Side-chain changes in a minibinder against a response regulator receiver protein

The starting design was a mostly helical minibinder of 90 residues, which laid its one short strand along a strand of a response regulator receiver protein from Geobacteraceae. All structures and binding effects described here were predicted by computation, and none was measured in a laboratory.

Target sequence: MKTILLIDDSRPQLLSAKFTLQHGGHRVETVSDPLLALDRIKEVEPDLIITDINMPGKDGIAIVREVRQLAQFSSTPLLVMSTDSQKHLFEQARVAGASGWLMKPVKQEDLLATVNKLLSRE

Starting binder sequence: MRESARRFLRSLSPSDREAAERVVRRVMGRGDPRRRLEEVVDAMNEEELERRAARAREAKRAREEGSTVVFFPGAILARAAERVRRRAEQ

Structure prediction before any mutation:
């Protein structure tokens, strides 16, 4: 069983992703306030982190940068989720250290497949 | 360095190689990222190299096609780099 941390200020989107990943057999923790994300990451020690990009107070790319400054999470898979209107941020996410990019809307099966591929040890 | 490892490194675009070096520097913490990347790639066996090369090609195609799911090429090396680092610390 792997632990996934979801960071998204949109409650409907957060619950939808949580439901999908829980049915995939994962433990899912959630954060709706991006300013609390780093503390929750340290507390939970997740095997994978998924963050939305556009959030009030702190964007998801900033979270990626902060996580990558912590040695204990230097190799932890990090996915960013975005809308089509945020496509221009693709390179910023890559340079910040994200592991992958999900363009919303994402099918449940694609979300699960992506997560399972990243949680694979090899 | 083995020829298959050298071939893998040559197959990376300059942008992808730079991204891979950033990942390796981040995971391993010290040393010349170029040498560390070579070390990580040379430590992979042939099946591992082929699997990661295939994932890199898939990721490139996904980006070019505007797919809804894109893995960044550097991410494929993070776990291999961690494995090399842990062995060195033992």
């Amino acid at each position: 069983m792997k632990t996934i941390l979801l960071i998204d200020d949109s409650r409907p989107q957060l619950l939808s992703a949580k439901f999908t990943l829980q049915h995939g057999g994962h433990r899912v923790e959630t954060v709706s306030d991006p300013l609390l994300a780093l503390d929750r990451i340290k507390e939970v020690e997740p095997d994978l982190i998924i963050t939305d990009i556009n959030m009030p107070g702190k964007d998801g790319i900033a979270i990626v940068r902060e996580v990558r400054q912590l040695a204990q999470f230097s190799s932890t898979p990090l996915l960013v989720m975005s809308t089509d209107s945020q496509k221009h941020l693709f390179e910023q996410a890559r340079v910040a250290g994200a592991s992958g990019w999900l363009m919303k809307p994402v099918k449940q099966e694609d979300l699960l497949a992506t997560v399972n591929k990243l949680l694979s040890r090899e | 360095m083995r020829e298959s490892a050298r071939r893998f490194l040559r197959s990376l675009s300059p942008s992808d190689r730079e991204a891979a070096e950033r990942v390796v520097r981040r995971v391993m913490g010290r040393g010349d990222p170029r040498r560390r990347l070579e070390e990580v790639v040379d430590a992979m066996n042939e099946e591992e190299l082929e699997r990661r090369a295939a994932r890199a090609r898939e990721a490139k195609r996904a980006r070019e096609e505007g797919s809804t799911v894109v893995f960044f090429p550097g991410a494929i090396l993070a776990r291999a780099a961690e494995r090399v680092r842990r062995r060195a610390e033992q």

At the center of the interface, binder residues Thr68, Val70 and Phe72 made backbone hydrogen bonds with target Met103, Trp101 and Ser99, respectively. The side chains of Val70 and Phe72 faced the target helix bearing Phe90 and Arg94, while binder Val69 and Phe71 faced the one bearing Thr114, Lys117 and Leu118. Around this core, the binder's helices reached target Ser74, Ser75 and the terminal Glu122. Each step mutated the reference, meaning the best binder so far, and was compared with it.

The first step, Phe71Asp, replaced a ring that lay against target Thr114, Lys117 and Leu118. Predicted binding was greatly reduced, and no reliable complex could be modelled. Despite the nearby lysine, a short, charged side chain probably could not make up for losing water against this largely nonpolar surface.

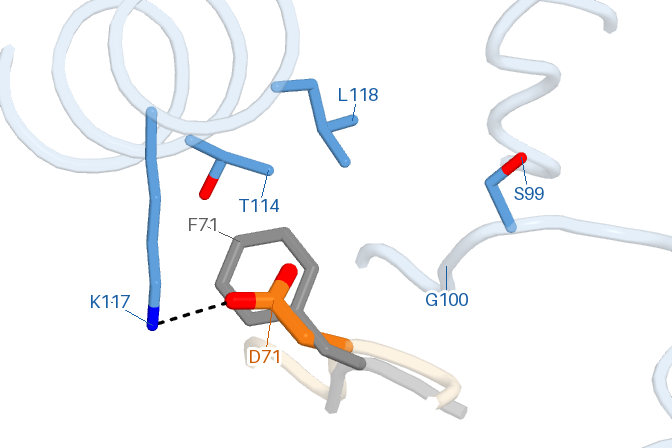
Phe71Asp near target Thr114, Lys117 and Leu118, with the old side chain in gray, the new one in orange and target residues in blue. These views use one predicted model apiece and draw its polar contacts as dashes; the text follows the consensus of the predictions, so the two can differ.

Phe71Leu exchanged the same ring, with the same neighbors, for a branched hydrocarbon. The variant ranked better and became the reference. Leu71 kept only the contact with target Leu118, while binder Arg55 settled against target Glu122 and binder Arg52 lost its salt bridge there. Taken with the aspartate result, this suggests that the site suited a nonpolar group but did not need an aromatic one.

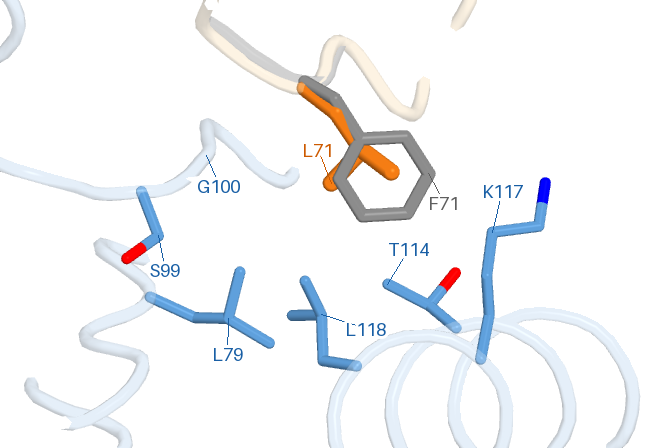
Phe71Leu among target Leu79, Thr114, Lys117 and Leu118.

Val70Gln altered a strand residue that touched target Phe90 and paired its backbone with target Trp101. Predicted binding was essentially unchanged, so the reference stayed. Glutamine preserved both interactions, plausibly because backbone pairing can accommodate different side chains and its methylene groups could still meet the ring.

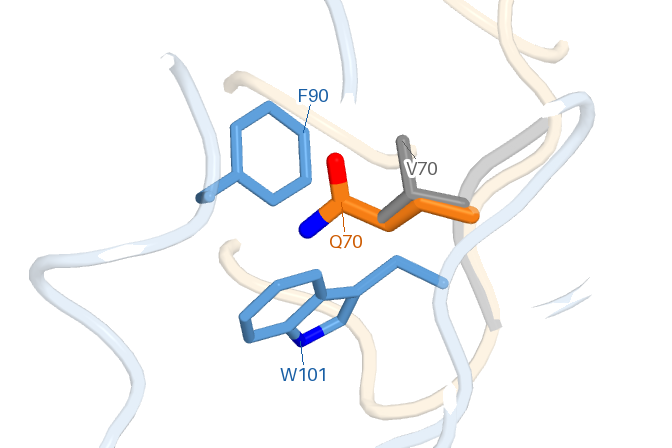
Val70Gln beside target Phe90 and Trp101.

Arg55Leu removed the helix arginine that rested on target Glu122. The mutation was predicted to be neutral and was not kept. Leucine only grazed target Lys117, and the salt bridge from binder Arg51 to target Glu122 disappeared, suggesting that these contacts with the target's tail contributed little.

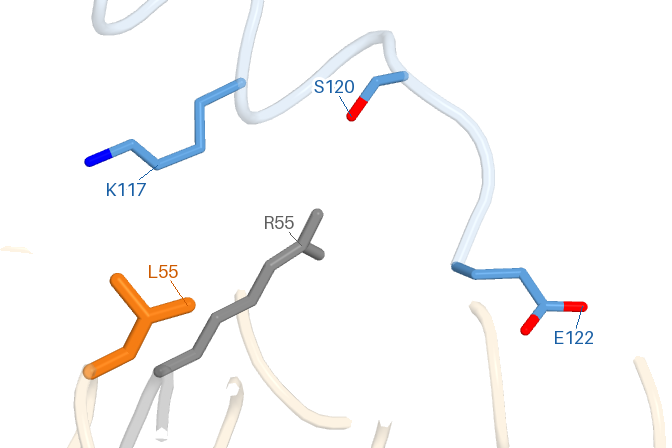
Arg55Leu with target Lys117, Ser120 and Glu122.

Val69Thr/Glu82Leu changed a strand valine lying against target Leu102 and Thr114, and a helix glutamate hydrogen-bonded to target Ser75. The pair was computed to be unfavorable and was dropped. Thr69 held on to Leu102 but lost Thr114, and Leu82 scarcely reached Ser75. Either added polarity in the strand or the missing hydrogen bond could have been responsible.

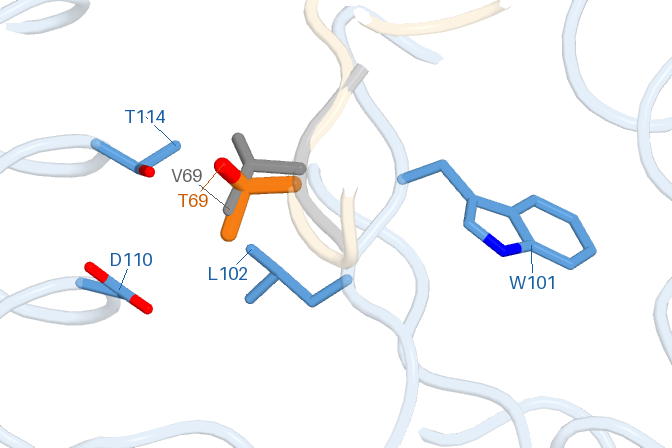
Val69Thr among target Trp101, Leu102, Asp110 and Thr114.

Arg55Lys/Phe72Ser combined a conservative swap beside target Glu122 with removal of a ring nestled among target Phe90, Arg94 and the stretch from Ala98 to Trp101. This variant ranked far worse than the reference and gave no dependable binding mode. Emptying the ring's pocket seems the likelier cause, although the two mutations were not separated.

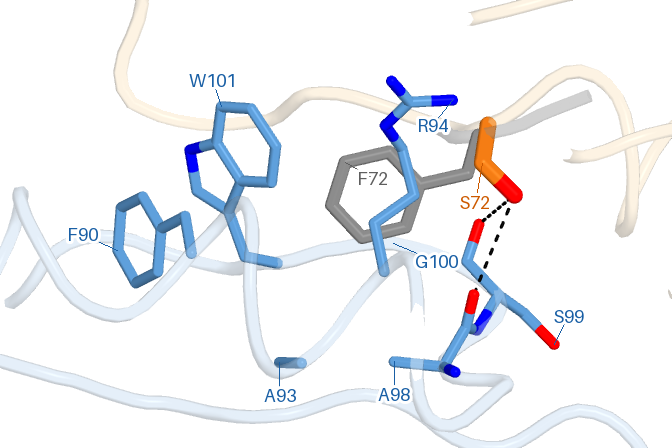
Phe72Ser surrounded by target Phe90, Arg94, Ala98, Ser99 and Trp101.

Arg63Asp reversed the charge of a helix residue that leaned on target Phe90, close to the positive target Arg94. It was predicted to impair binding, so arginine stayed. The short aspartate made only glancing contact with Phe90. Covering that ring may have mattered more than relieving repulsion, since an arginine supplies a long packing surface as well as a charge.

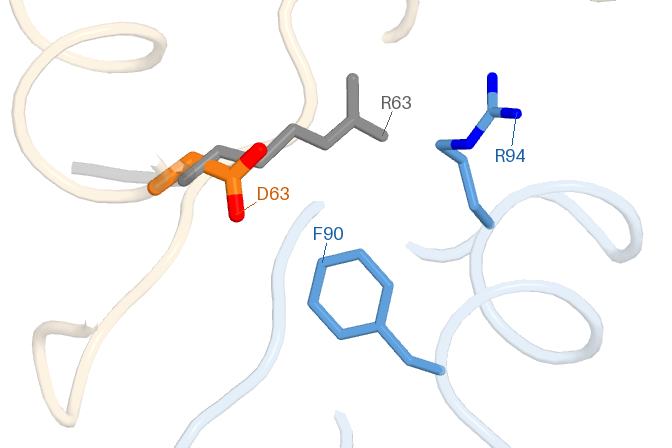
Arg63Asp next to target Phe90 and Arg94.

Phe72Asn, made alone, put a small amide in place of the loop ring seated between target Phe90, Arg94 and Trp101. Predicted binding was reduced, and the reference stood. Asparagine retained the backbone pairing with target Ser99, still touched Arg94 and added a hydrogen bond to the backbone of target Ala98, but it lost Phe90, Gly100 and Trp101. The new polar bond apparently did not repay the lost aromatic packing.

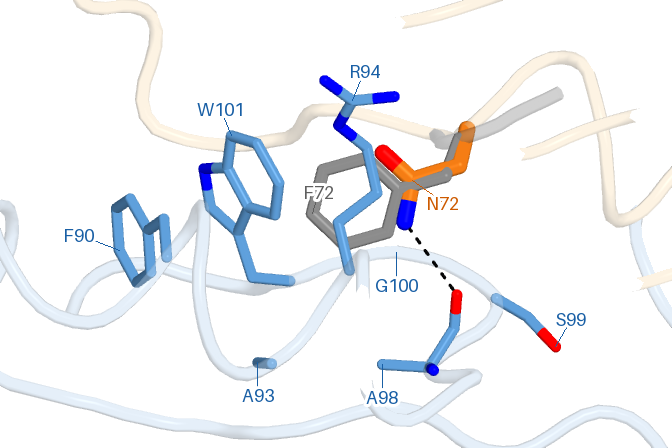
Phe72Asn with target Phe90, Arg94, Ala98, Ser99 and Trp101.

Arg26Asn/Ala78Asn/Arg79Trp changed three helix positions. Binder Arg26 had lain along target Arg68 and bonded to the backbone of target Ser74, Ala78 had touched target Ser75, and Arg79 had bonded to the target backbone at Leu118 and Ser120. The combination was predicted to be strongly deleterious and was discarded. Lost hydrogen bonds and crowding are both plausible causes, but there was no trustworthy complex to inspect.

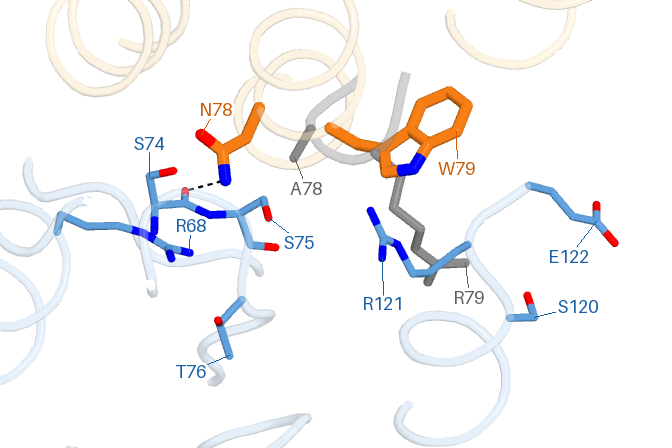
Ala78Asn and Arg79Trp near target Ser74, Ser75, Ser120 and Glu122.

Arg55Lys/Val70Trp/Phe72Asp altered the arginine beside target Glu122 and two core residues in contact with target Phe90. It was computed to be highly unfavorable, leaving the reference in place. The binder could not be positioned with confidence. A charge in the pocket of binder Phe72 would fit the other losses at that position, though the bulky tryptophan or the lysine may have contributed.

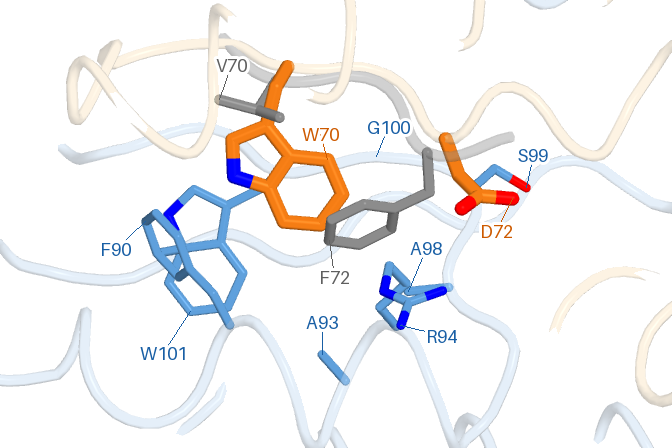
Val70Trp and Phe72Asp with target Phe90, Arg94, Ser99 and Trp101.

Arg55Phe/Thr68Gln/Val70Gln replaced residues that touched target Glu122, Met103 and Phe90, respectively. Predicted binding was improved, and all three mutations passed into the reference. Phe55 now lay against target Lys117, both glutamines preserved the earlier packing and backbone bonds, and binder Leu71 reached target Thr114, although binder Phe72 lost touch with target Trp101. A ring along the lysine's hydrocarbon stem may have helped. Val70Gln had been neutral alone, which points toward the other mutations or a joint effect.

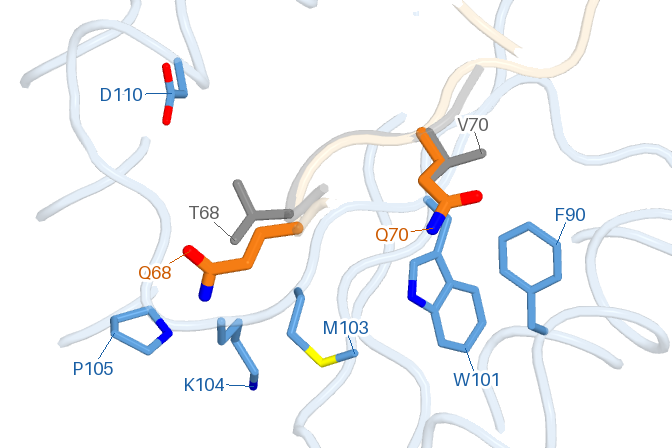
Thr68Gln and Val70Gln alongside target Phe90, Trp101, Met103 and Pro105.

Val27Met/Arg51Glu changed a valine that just brushed target Ser74 and an arginine salt-bridged to target Glu122. The variant ranked worse and was set aside. Met27 made fuller contact with Ser74, Glu51 paired with target Arg121, and binder Arg79 took up a salt bridge with Glu122, while binder Leu71 slipped from target Thr114. These mostly reasonable contacts did not clearly explain the result.

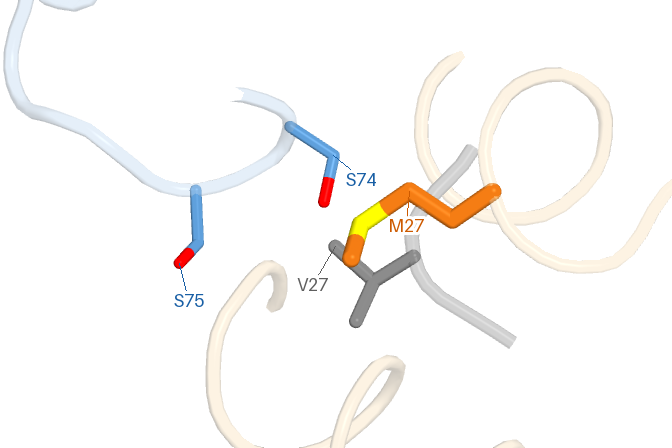
Val27Met beside target Ser74 and Ser75.

Ala19Asp placed an acid at a helix position where alanine had only skimmed target Arg94. The mutation was predicted to be beneficial and joined the reference. Asp19 lay against Arg94 and formed a salt bridge with it. Charge pairing is the likely reason, particularly as binder Arg22 brought another positive charge to this area. Arg22 also gained contact with target Val95, but that had appeared in poorer variants too.

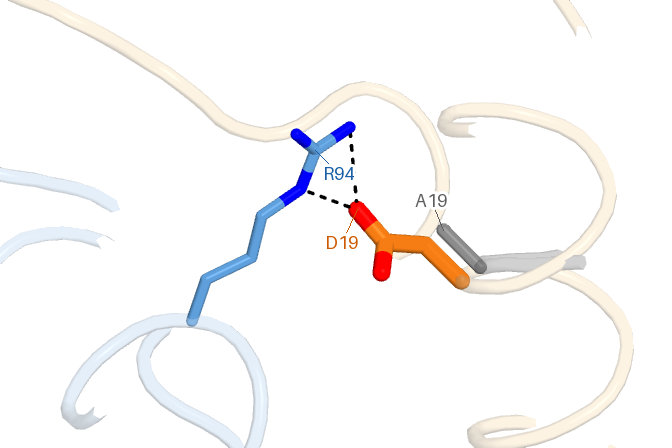
Ala19Asp with target Arg94.

Glu58His/Gln70Met replaced the helix glutamate salt-bridged to target Lys117 and the strand glutamine resting on target Phe90. Together they were predicted to impair binding, and neither was retained. Met70 kept the backbone pairing and touched both Phe90 and target Trp101, whereas His58 found no lasting partner. Losing the salt bridge may have outweighed any extra packing, though neither mutation was tested alone.

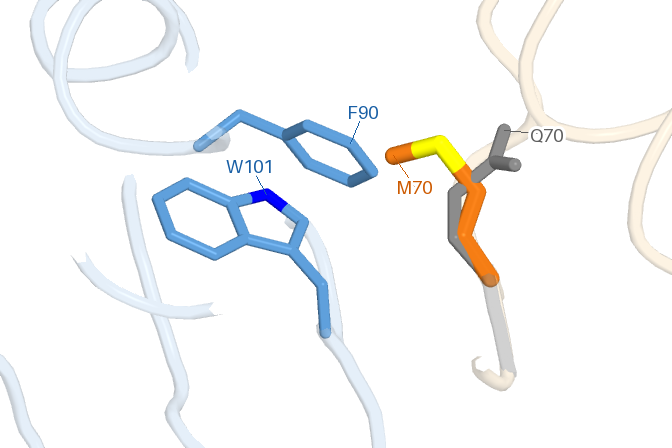
Gln70Met next to target Phe90 and Trp101.

Ser15Asp brought another acid toward target Arg94, which the serine had touched only lightly. The variant ranked about the same, and the reference kept serine. Asp15 remained at the fringe of Arg94 without forming a salt bridge. Comparison with position 19 suggests that a complementary charge needed the right placement to be useful.

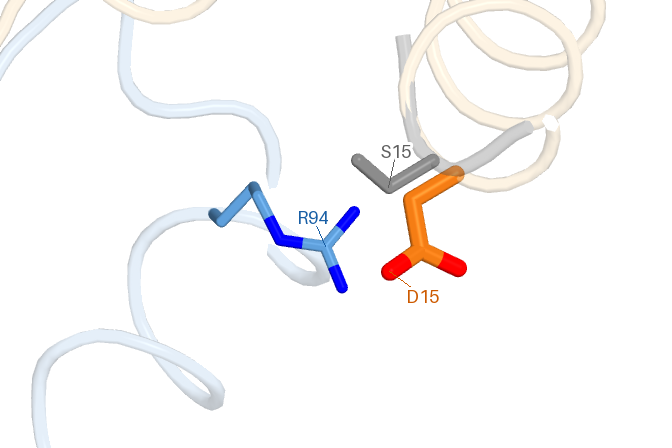
Ser15Asp with target Arg94.

Glu48Leu/Phe55Leu changed two residues on one helix, a glutamate without a steady target partner and the ring against target Lys117. The pair was computed to be favorable and became the reference. Leu48 rested on target Glu122, binder Arg52 regained its salt bridge there, and binder Arg51 bonded to the backbone of target Arg121. Binder Phe72 recovered target Trp101, while Leu55 hardly reached Lys117 and binder Leu71 lost target Thr114 and Leu118. Removing a negative charge near the target's acidic end may have let the arginines engage, but the credit cannot be assigned to one mutation.

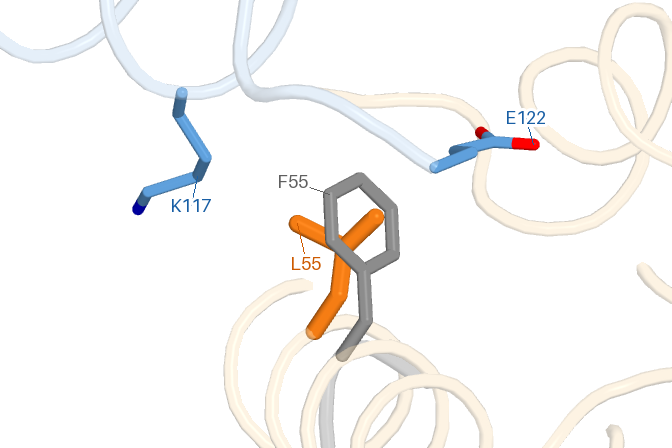
Phe55Leu near target Lys117 and Glu122.

This design, Ala19Asp/Glu48Leu/Arg55Leu/Thr68Gln/Val70Gln/Phe71Leu, was the best overall and ranked far better than the start in predicted binding.

Final binder sequence: MRESARRFLRSLSPSDREDAERVVRRVMGRGDPRRRLEEVVDAMNEELLERRAALAREAKRAREEGSQVQLFPGAILARAAERVRRRAEQ

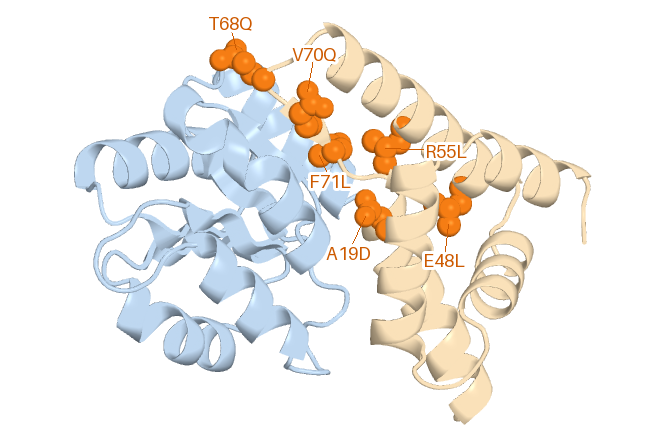
The whole final complex, with the target in pale blue, the binder in pale orange and side chains that differ from the start as orange spheres.

Against this target, the predictions favor a binder whose residues 68 to 72 pair their backbone with target Ser99, Trp101 and Met103, with binder Phe72 filling the pocket beside target Phe90. Within that binder segment, they favor leucine over phenylalanine at 71, support keeping valine at 69, and accept glutamine at 68 and 70. Around it, they favor an acid at binder position 19 for target Arg94, and arginine over aspartate at 63. With less certainty, because the evidence came from combined mutations, they support binder Glu58 opposite target Lys117, an uncharged residue at 48, and arginines at 26, 51 and 79 to reach the target's loop and tail. Binder positions 15 and 55 appear more tolerant. The predictions argue most clearly against aspartate at 71 and small polar or charged side chains at 72, where even an added hydrogen bond did not replace the ring.